# Mutating a nanobody against a DUF86 domain-containing protein

The target was a DUF86 domain-containing protein, or possibly one domain of it. The site was largely helical, mixing hydrophobic side chains with glutamines and charged, mostly acidic residues. All structures and binding effects described here were computed, not measured.

Target sequence: MKKRGYLIDILQTCELIVKHTQNISFDAFMKNQEKQAAIIYWIECNKMTGMRDVLIHNYADVDYHIVWKVATVDIPDLMEQIKQVLNDEFKH

Starting nanobody: QWQLVESGGGLVQAGGSLRLSCTASGFKYPPSNYGWYRQTAGNEREWVAFILAFNLTIYADSVEGRFTISRDNAKNTVYLQMNSLKPEDTAVYYCAAYDKEPGKPRFIRYWGQGTPVTVSS

In silico complex, binder last:
Amino acid sequence: MKKRGYLIDILQTCELIVKHTQNISFDAFMKNQEKQAAIIYWIECNKMTGMRDVLIHNYADVDYHIVWKVATVDIPDLMEQIKQVLNDEFKH
Amino acid sequence: QWQLVESGGGLVQAGGSLRLSCTASGFKYPPSNYGWYRQTAGNEREWVAFILAFNLTIYADSVEGRFTISRDNAKNTVYLQMNSLKPEDTAVYYCAAYDKEPGKPRFIRYWGQGTPVTVSS
């Protein structure tokens, strides 16, 4: 189904975000502009209009505390919800 | 203690519109994810739309382009705007809310009581 493939694509991007934050501290993240840019890029690639709206509306400077919270808290929660939806409604 | 209260159902002619609402209250952690389901007699509930984190929305093929799910987090309310209604949209519509206890991996799904929608030809 096209909807299943769409959810899987989002899940894969979320996995990249988690992979690139799981073994670093917040302090290390704040000092690593390449990591910051990659995480923001993958968040934007997920086509999550709510996240894009937060980044746009708060933008005089990017708040990397928000980026870090999104990457380490909200994205893992979204991943679990997507997995649950795939299991419950899009069985293979 | 917790409640999901649906409203907005009723009788409407084909081609018409309805807006369903579902307000969550009494949850220890406000639900961040919602869905709408519908059920006809003798059949299983079928999903209609989901709204997940960051307003990620997903629609069943049968309603995409006609229905819009949205939410107002300040009111803990989710909406389903139903346009261009067809007789086959006749069903009892159920709100679902998803809550996650801290430290648990799975979201728990909670159901509303349902609000009936009848679309006459």

In the starting model, the binder's CDR2 lay against target residues including Leu7, Ile10, Leu78 and Val85. Its CDR3 ran along the target's polar Asp77, Glu80, Gln81, Gln84, Asp88 and Glu89. Each mutant was built on the current lead, initially this starting nanobody.

## 1. Tyr98Glu and Phe107Leu

This CDR3 mutant was predicted to bind less strongly than the current lead and was set aside. Binder residue 98 lost a faint contact with target Gln81. Leu107 kept the backbone hydrogen bond to target Gln84, but its packing shifted from Glu80 to Gln84, and binder Leu52 left target Gln81. Losing the ring at 107 or adding an acid near an acidic helix may have been responsible.

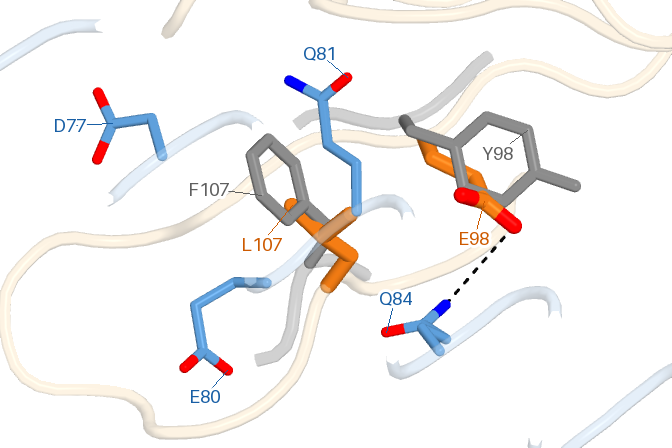
Phe107Leu and Tyr98Glu near target Asp77, Glu80, Gln81 and Gln84, with old side chains gray, new ones orange and target residues blue. Dashes in these pictures mark polar contacts in a single prediction; the text goes by what most predictions agree on, which may be fewer bonds.

## 2. Ala53Trp and Pro105Arg

Predicted affinity turned out far lower, and neither mutation was kept. Binder Ala53 in CDR2 had only grazed target Leu78, and Pro105 in CDR3 had grazed target Glu80. The mutant could not be placed reliably, so its contacts were unknown. Tryptophan may have been too bulky so close to the helix.

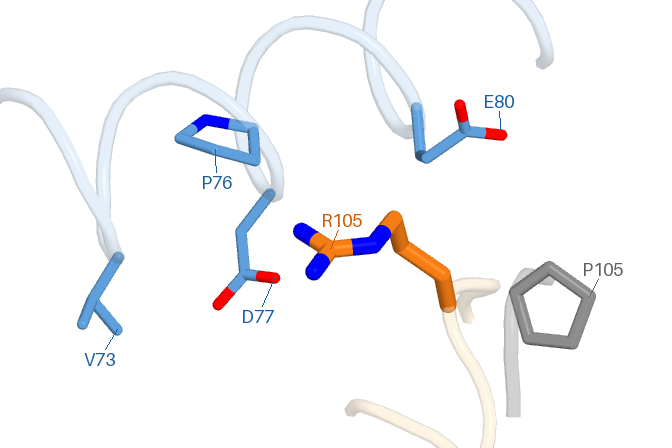
Pro105Arg with target Val73, Pro76, Asp77 and Glu80.

## 3. Phe54Gly and Lys100Pro

This mutant was modelled as a far weaker binder than the current lead and was dropped. Binder Phe54 had packed against target Gly50, Met51, Asp74 and Leu78, while Lys100 formed a salt bridge with target Asp77. No dependable complex emerged. Both side-chain interactions were removed, and glycine and proline could also have reshaped CDR2 and CDR3.

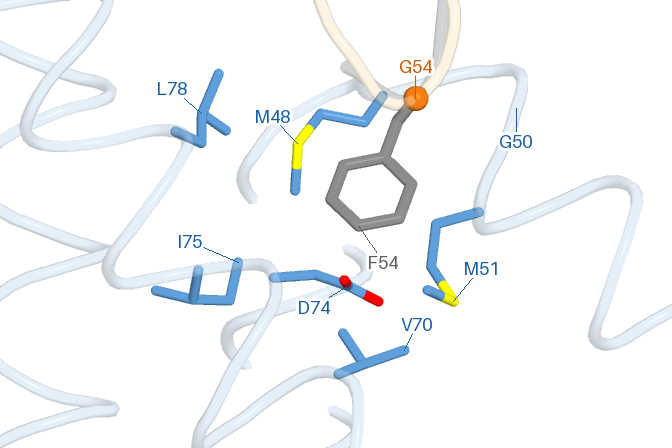
Phe54Gly laid onto the earlier pose, with target Gly50, Met51, Asp74 and Leu78.

## 4. Leu52Asn and Lys104Ser

The pair was computed to be highly unfavorable for binding and was discarded. Binder Leu52 had rested against target Leu78 and Gln81, whereas Lys104 had no steady contact. The new binding geometry was uncertain, but placing a polar amide against the target's leucine seemed the likelier cause.

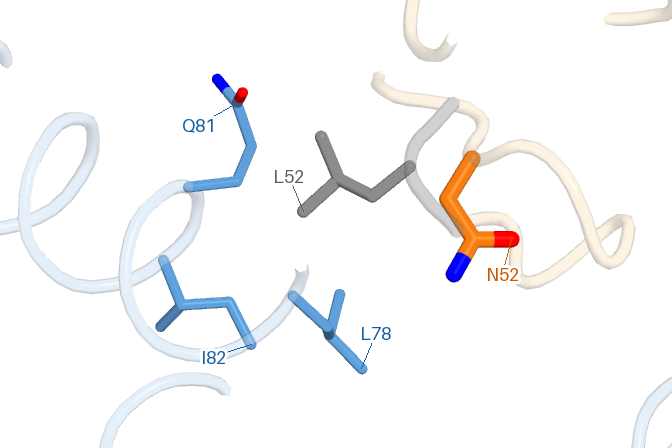
Leu52Asn with target Leu78, Gln81 and Ile82.

## 5. Tyr98Phe and Pro105Gly

The mutant was predicted to bind about as strongly as the current lead, which was retained. Binder residue 98 lost its faint contact with target Gln81, and Gly105 brushed target Glu80 as proline had. Binder Leu52 again left target Gln81, suggesting that this loss alone did not explain mutant 1.

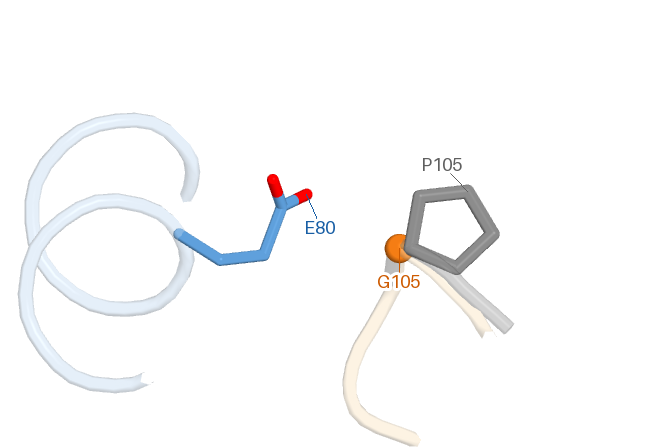
Pro105Gly beside target Glu80.

## 6. Phe50Tyr and Ala53Ser

Computed affinity came out higher, and this CDR2 mutant became the current lead. Binder Tyr50 kept the packing against target Val85 and Glu89 and added a hydrogen bond to Glu89. Ser53 made side-chain and backbone hydrogen bonds to target Gln81, which alanine had lacked. Binder Leu52, Leu56 and Ile58 gained packing against target Val85, Ile82 and Phe90, respectively, although Arg109 lost its salt bridge to target Glu89. Either new hydroxyl could have helped by reaching a polar partner with little added bulk.

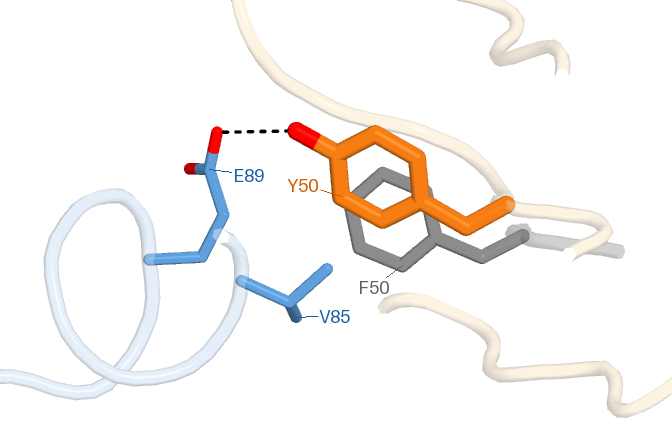
Phe50Tyr with target Val85 and Glu89.

## 7. Leu52Ile and Tyr98Lys

This mutant was a far weaker predicted binder than the current lead and was not kept. Binder Ile52 retained target Leu78 and Gln81 but lost Val85. Lys98 grazed target Gln84, where tyrosine had made no steady contact, and binder Phe107 lost its backbone hydrogen bond to that glutamine. Isoleucine's branching may have fitted poorly, or lysine may have disturbed CDR3.

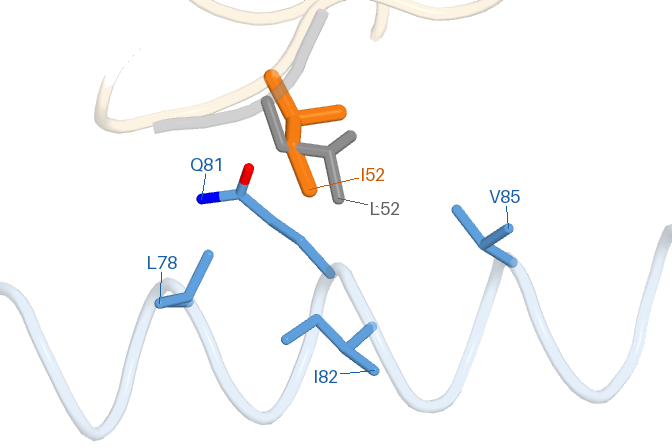
Leu52Ile with target Leu78, Gln81, Ile82 and Val85.

## 8. Ile58Thr and Arg106Gln

These mutations were strongly unfavorable for modelled binding and were dropped. Binder Ile58 had packed against target Leu7 and Phe90, but threonine only skimmed Lys3, Val85 and Phe90. Binder residue 106 lost what was, in this lead, a marginal contact with target Glu80. Packing of binder Phe54 against target Val54 and a salt bridge from binder Asp61 to target Lys3 also disappeared. Reduced hydrophobic contact at 58 was a plausible cause.

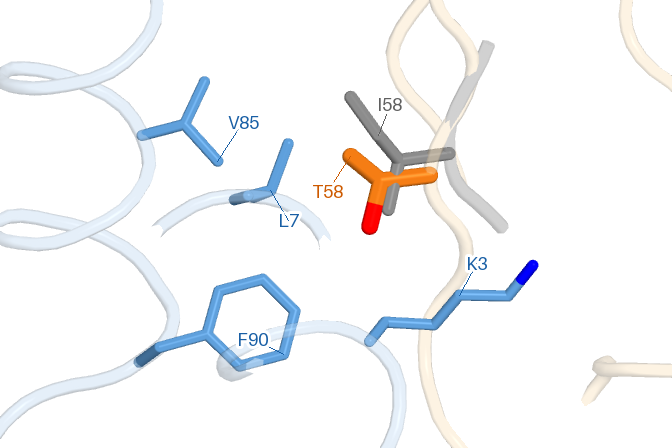
Ile58Thr with target Lys3, Leu7, Val85 and Phe90.

## 9. Tyr50Phe and Phe54Leu

The mutant was predicted to bind more strongly than the current lead and replaced it, carrying Ser53 forward. Restoring binder Phe50 removed its hydrogen bond to target Glu89. Leu54 packed against target Val70 and Asp74, giving up phenylalanine's broader contacts and backbone hydrogen bond to target Gly50.

Binder Tyr37 and Leu56 gained packing against target Glu89 and Leu78, respectively, and Tyr59 gained a backbone hydrogen bond to target Lys3. Binder Leu52 left target Val85, and Ile58 left target Phe90. The local losses did not explain the improvement, though the smaller leucine may have let CDR2 settle better.

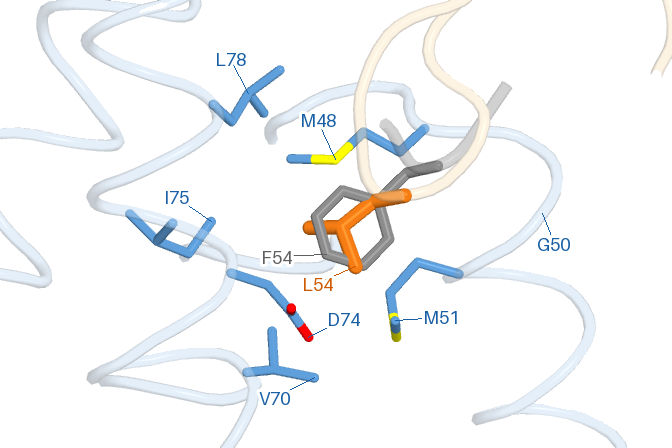
Phe54Leu with target Gly50, Met51, Val70, Asp74 and Leu78.

## 10. Leu54Ile and Pro105Arg

Predicted affinity fell, so the current lead stood. Binder Ile54 kept target Asp74 but traded Val70 for Leu78, which binder Ser53 no longer touched. Arg105 packed against target Glu80 more fully than proline had. Branching near the backbone at 54 may have displaced its neighbor, though the arginine could not be excluded as the cause.

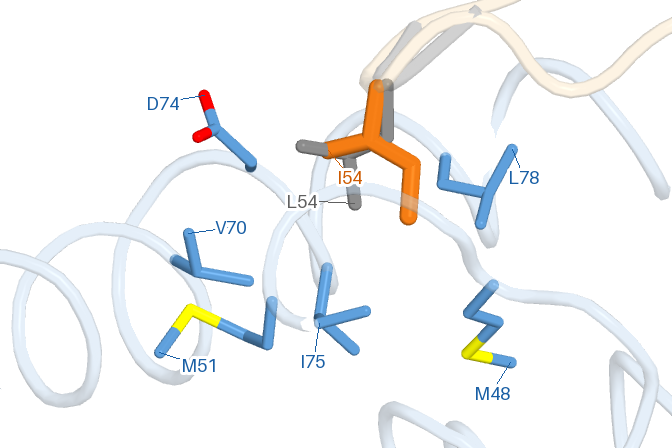
Leu54Ile with target Met51, Val70, Asp74 and Leu78.

## 11. Leu52Gln and Lys100Asn

This mutant was computed to be a much weaker binder than the current lead and was discarded. It gave no trustworthy pose. Amides replaced both the binder leucine that packed against target Leu78 and Gln81 and the lysine paired with target Asp77, so hydrophobic contact and charge attraction probably suffered together.

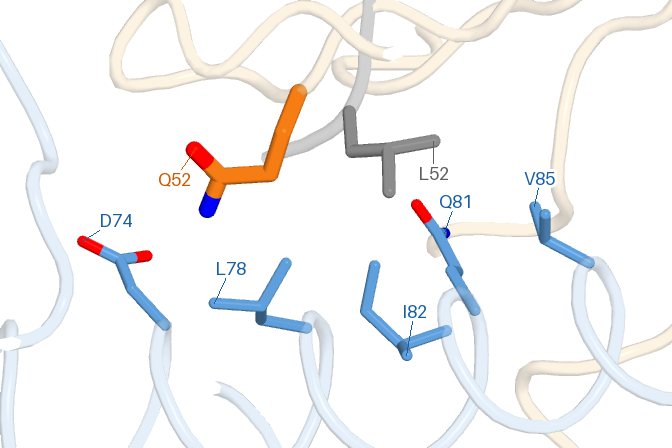
Leu52Gln with target Leu78, Gln81, Ile82 and Val85.

## 12. Asn33Asp and Phe107Leu

The pair was unfavorable for predicted binding and was set aside. In CDR1, binder Asp33 still touched target Gln81 but lacked asparagine's hydrogen bond, perhaps because a carboxylate cannot donate one. Leu107 lost phenylalanine's hold on target Glu80, Gln81 and Gln84, and binder Arg106 left target Gln84 and Asp88. New contacts from binder Ser32 to target Gln81 and from Tyr98 to target Gln84 apparently did not compensate.

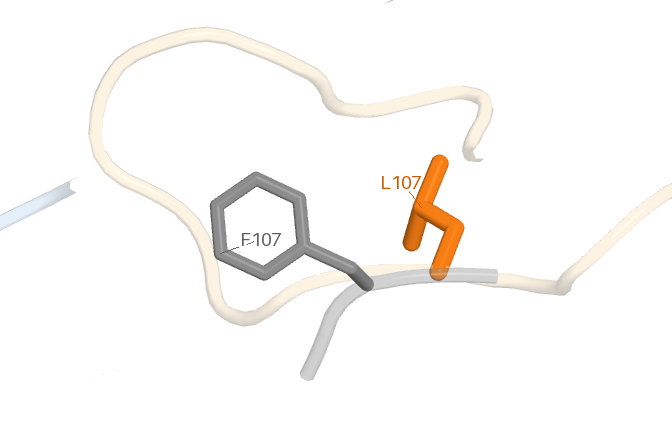
Phe107Leu, with the old binder laid onto the new pose and no target residue close enough to draw.

## 13. Lys100His and Arg106Gln

The mutant was expected to bind about as strongly as the current lead and did not replace it. Binder His100 only brushed target Asp77, and Gln106 lost target Gln84 and Asp88, so both positions gave up their salt bridges. These may have contributed little, as is common for solvent-exposed ion pairs, or new packing of binder Tyr98 against target Gln84 may have offset them.

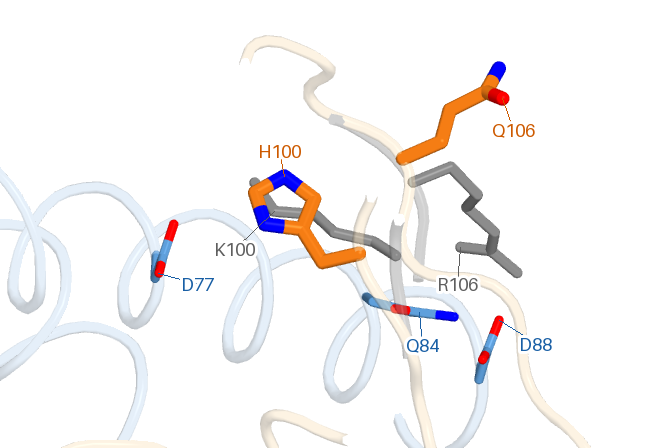
Arg106Gln and Lys100His with target Asp77, Gln84 and Asp88.

## 14. Ser53Met and Ile58Val

Modelled affinity turned out lower, and neither mutation was kept. Binder Met53 reached target Asp74, Asp77 and Gln81 but lost serine's Leu78 contact and side-chain hydrogen bond to Gln81. Val58 still packed against target Lys3 and Leu7. Binder Leu56 left target Leu78 and Tyr59 lost its bond to target Lys3, suggesting that CDR2 had shifted.

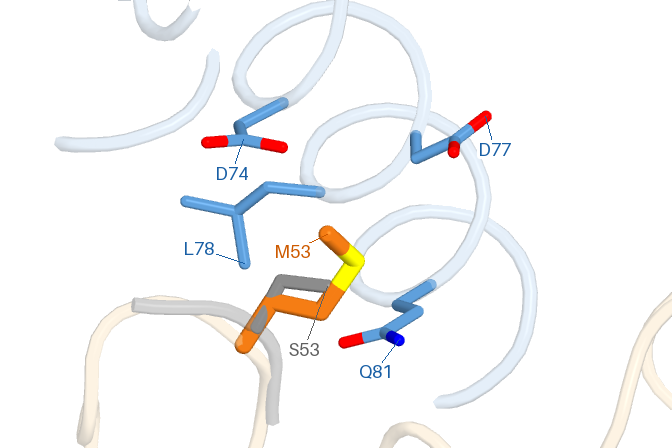
Ser53Met with target Asp74, Asp77, Leu78 and Gln81.

## 15. Leu52Tyr and Arg109Phe

This mutant was predicted to be a far weaker binder than the current lead and was dropped. Its placement on the target was unresolved. Tyrosine may have crowded the space binder Leu52 filled beside target Leu78 and Gln81, while phenylalanine could not replace Arg109's salt bridge to target Glu89.

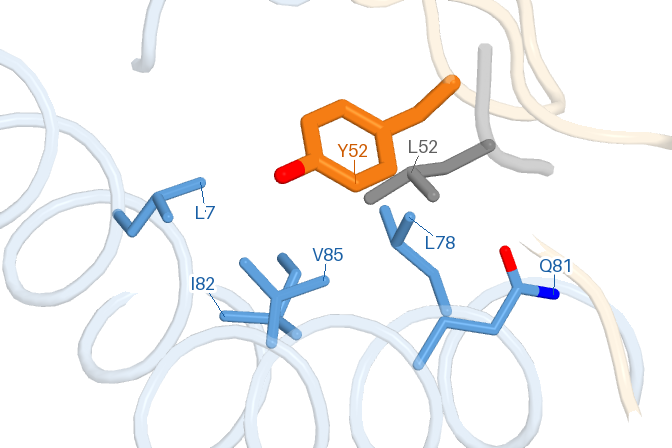
Leu52Tyr with target Leu7, Leu78, Gln81, Ile82 and Val85.

## 16. Ser53Trp and Pro105Glu

These mutations were highly unfavorable for computed binding and were discarded. Binder Trp53 lay against target Asp74, losing serine's Leu78 packing and Gln81 hydrogen bonds. Glu105 pressed a negative charge against target Glu80, which proline had only grazed. Binder Trp47, Leu52 and Leu56 also lost some packing. Both crowding and repulsion were plausible causes.

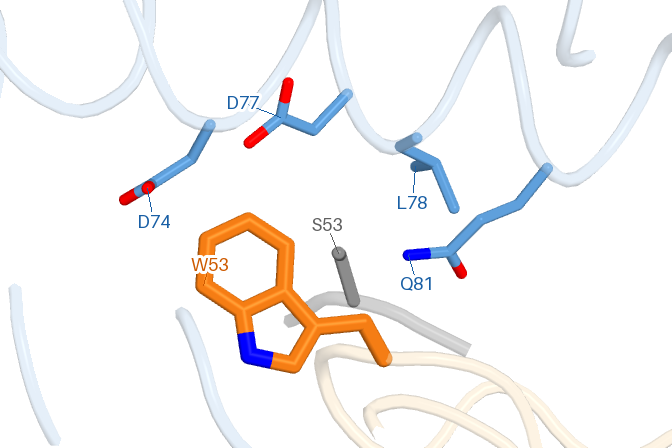
Ser53Trp with target Asp74, Asp77, Leu78 and Gln81.

## 17. Leu54Gly and Phe107Tyr

The mutant was predicted to bind far less strongly than the current lead and was not kept. Binder Gly54 made a backbone hydrogen bond with target Gly50 but lost the packing against Val70 and Asp74. Tyr107 preserved phenylalanine's contacts and added a hydrogen bond to target Gln81, making the missing side chain at 54 the likelier cause.

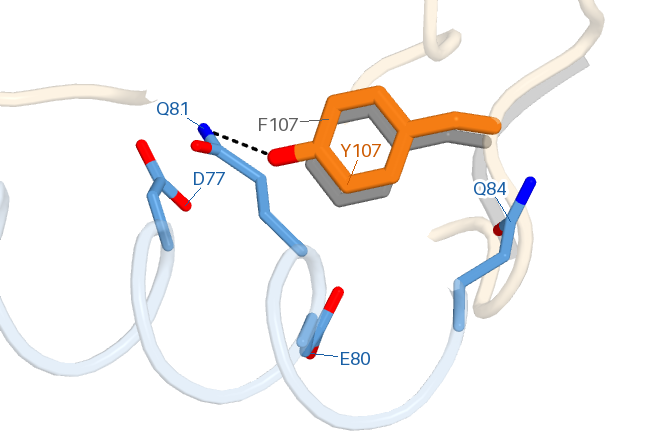
Phe107Tyr with target Asp77, Glu80, Gln81 and Gln84.

## The best design and what the target favored

Mutant 9 ranked best, with predicted binding far stronger than that of the start. It differed from the start only by Ala53Ser and Phe54Leu.

Final nanobody: QWQLVESGGGLVQAGGSLRLSCTASGFKYPPSNYGWYRQTAGNEREWVAFILSLNLTIYADSVEGRFTISRDNAKNTVYLQMNSLKPEDTAVYYCAAYDKEPGKPRFIRYWGQGTPVTVSS

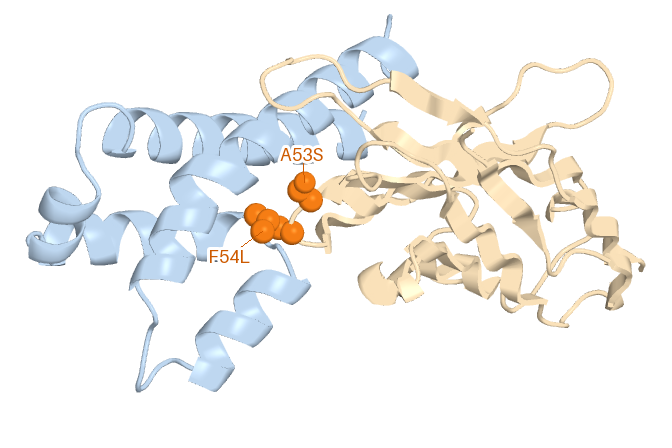
The final complex, with the target pale blue, the binder pale orange and side chains that differ from the start as orange spheres.

Because mutations came in pairs, preferences at single positions remained inferences. The predictions favored a hydrophobic CDR2: Leu52 against target Leu78, Leu54 against target Val70 and Asp74, Ile58 against target Leu7, and an aromatic ring at 50 over target Val85 and Glu89. Around target Gln81, they favored small hydrogen-bonding binder residues, Ser53 and Asn33, with an aromatic residue at 107. Binder Tyr37, Trp47, Leu56, Tyr59 and Glu64 also contacted the target but were never varied, while the salt bridges from Lys100 and Arg106 appeared replaceable.

The predictions argued against polar, aromatic or beta-branched replacements at binder position 52, bulk at 53, glycine at 54, threonine at 58 and leucine at 107. They also disfavored new acidic side chains facing the target's already acidic helix.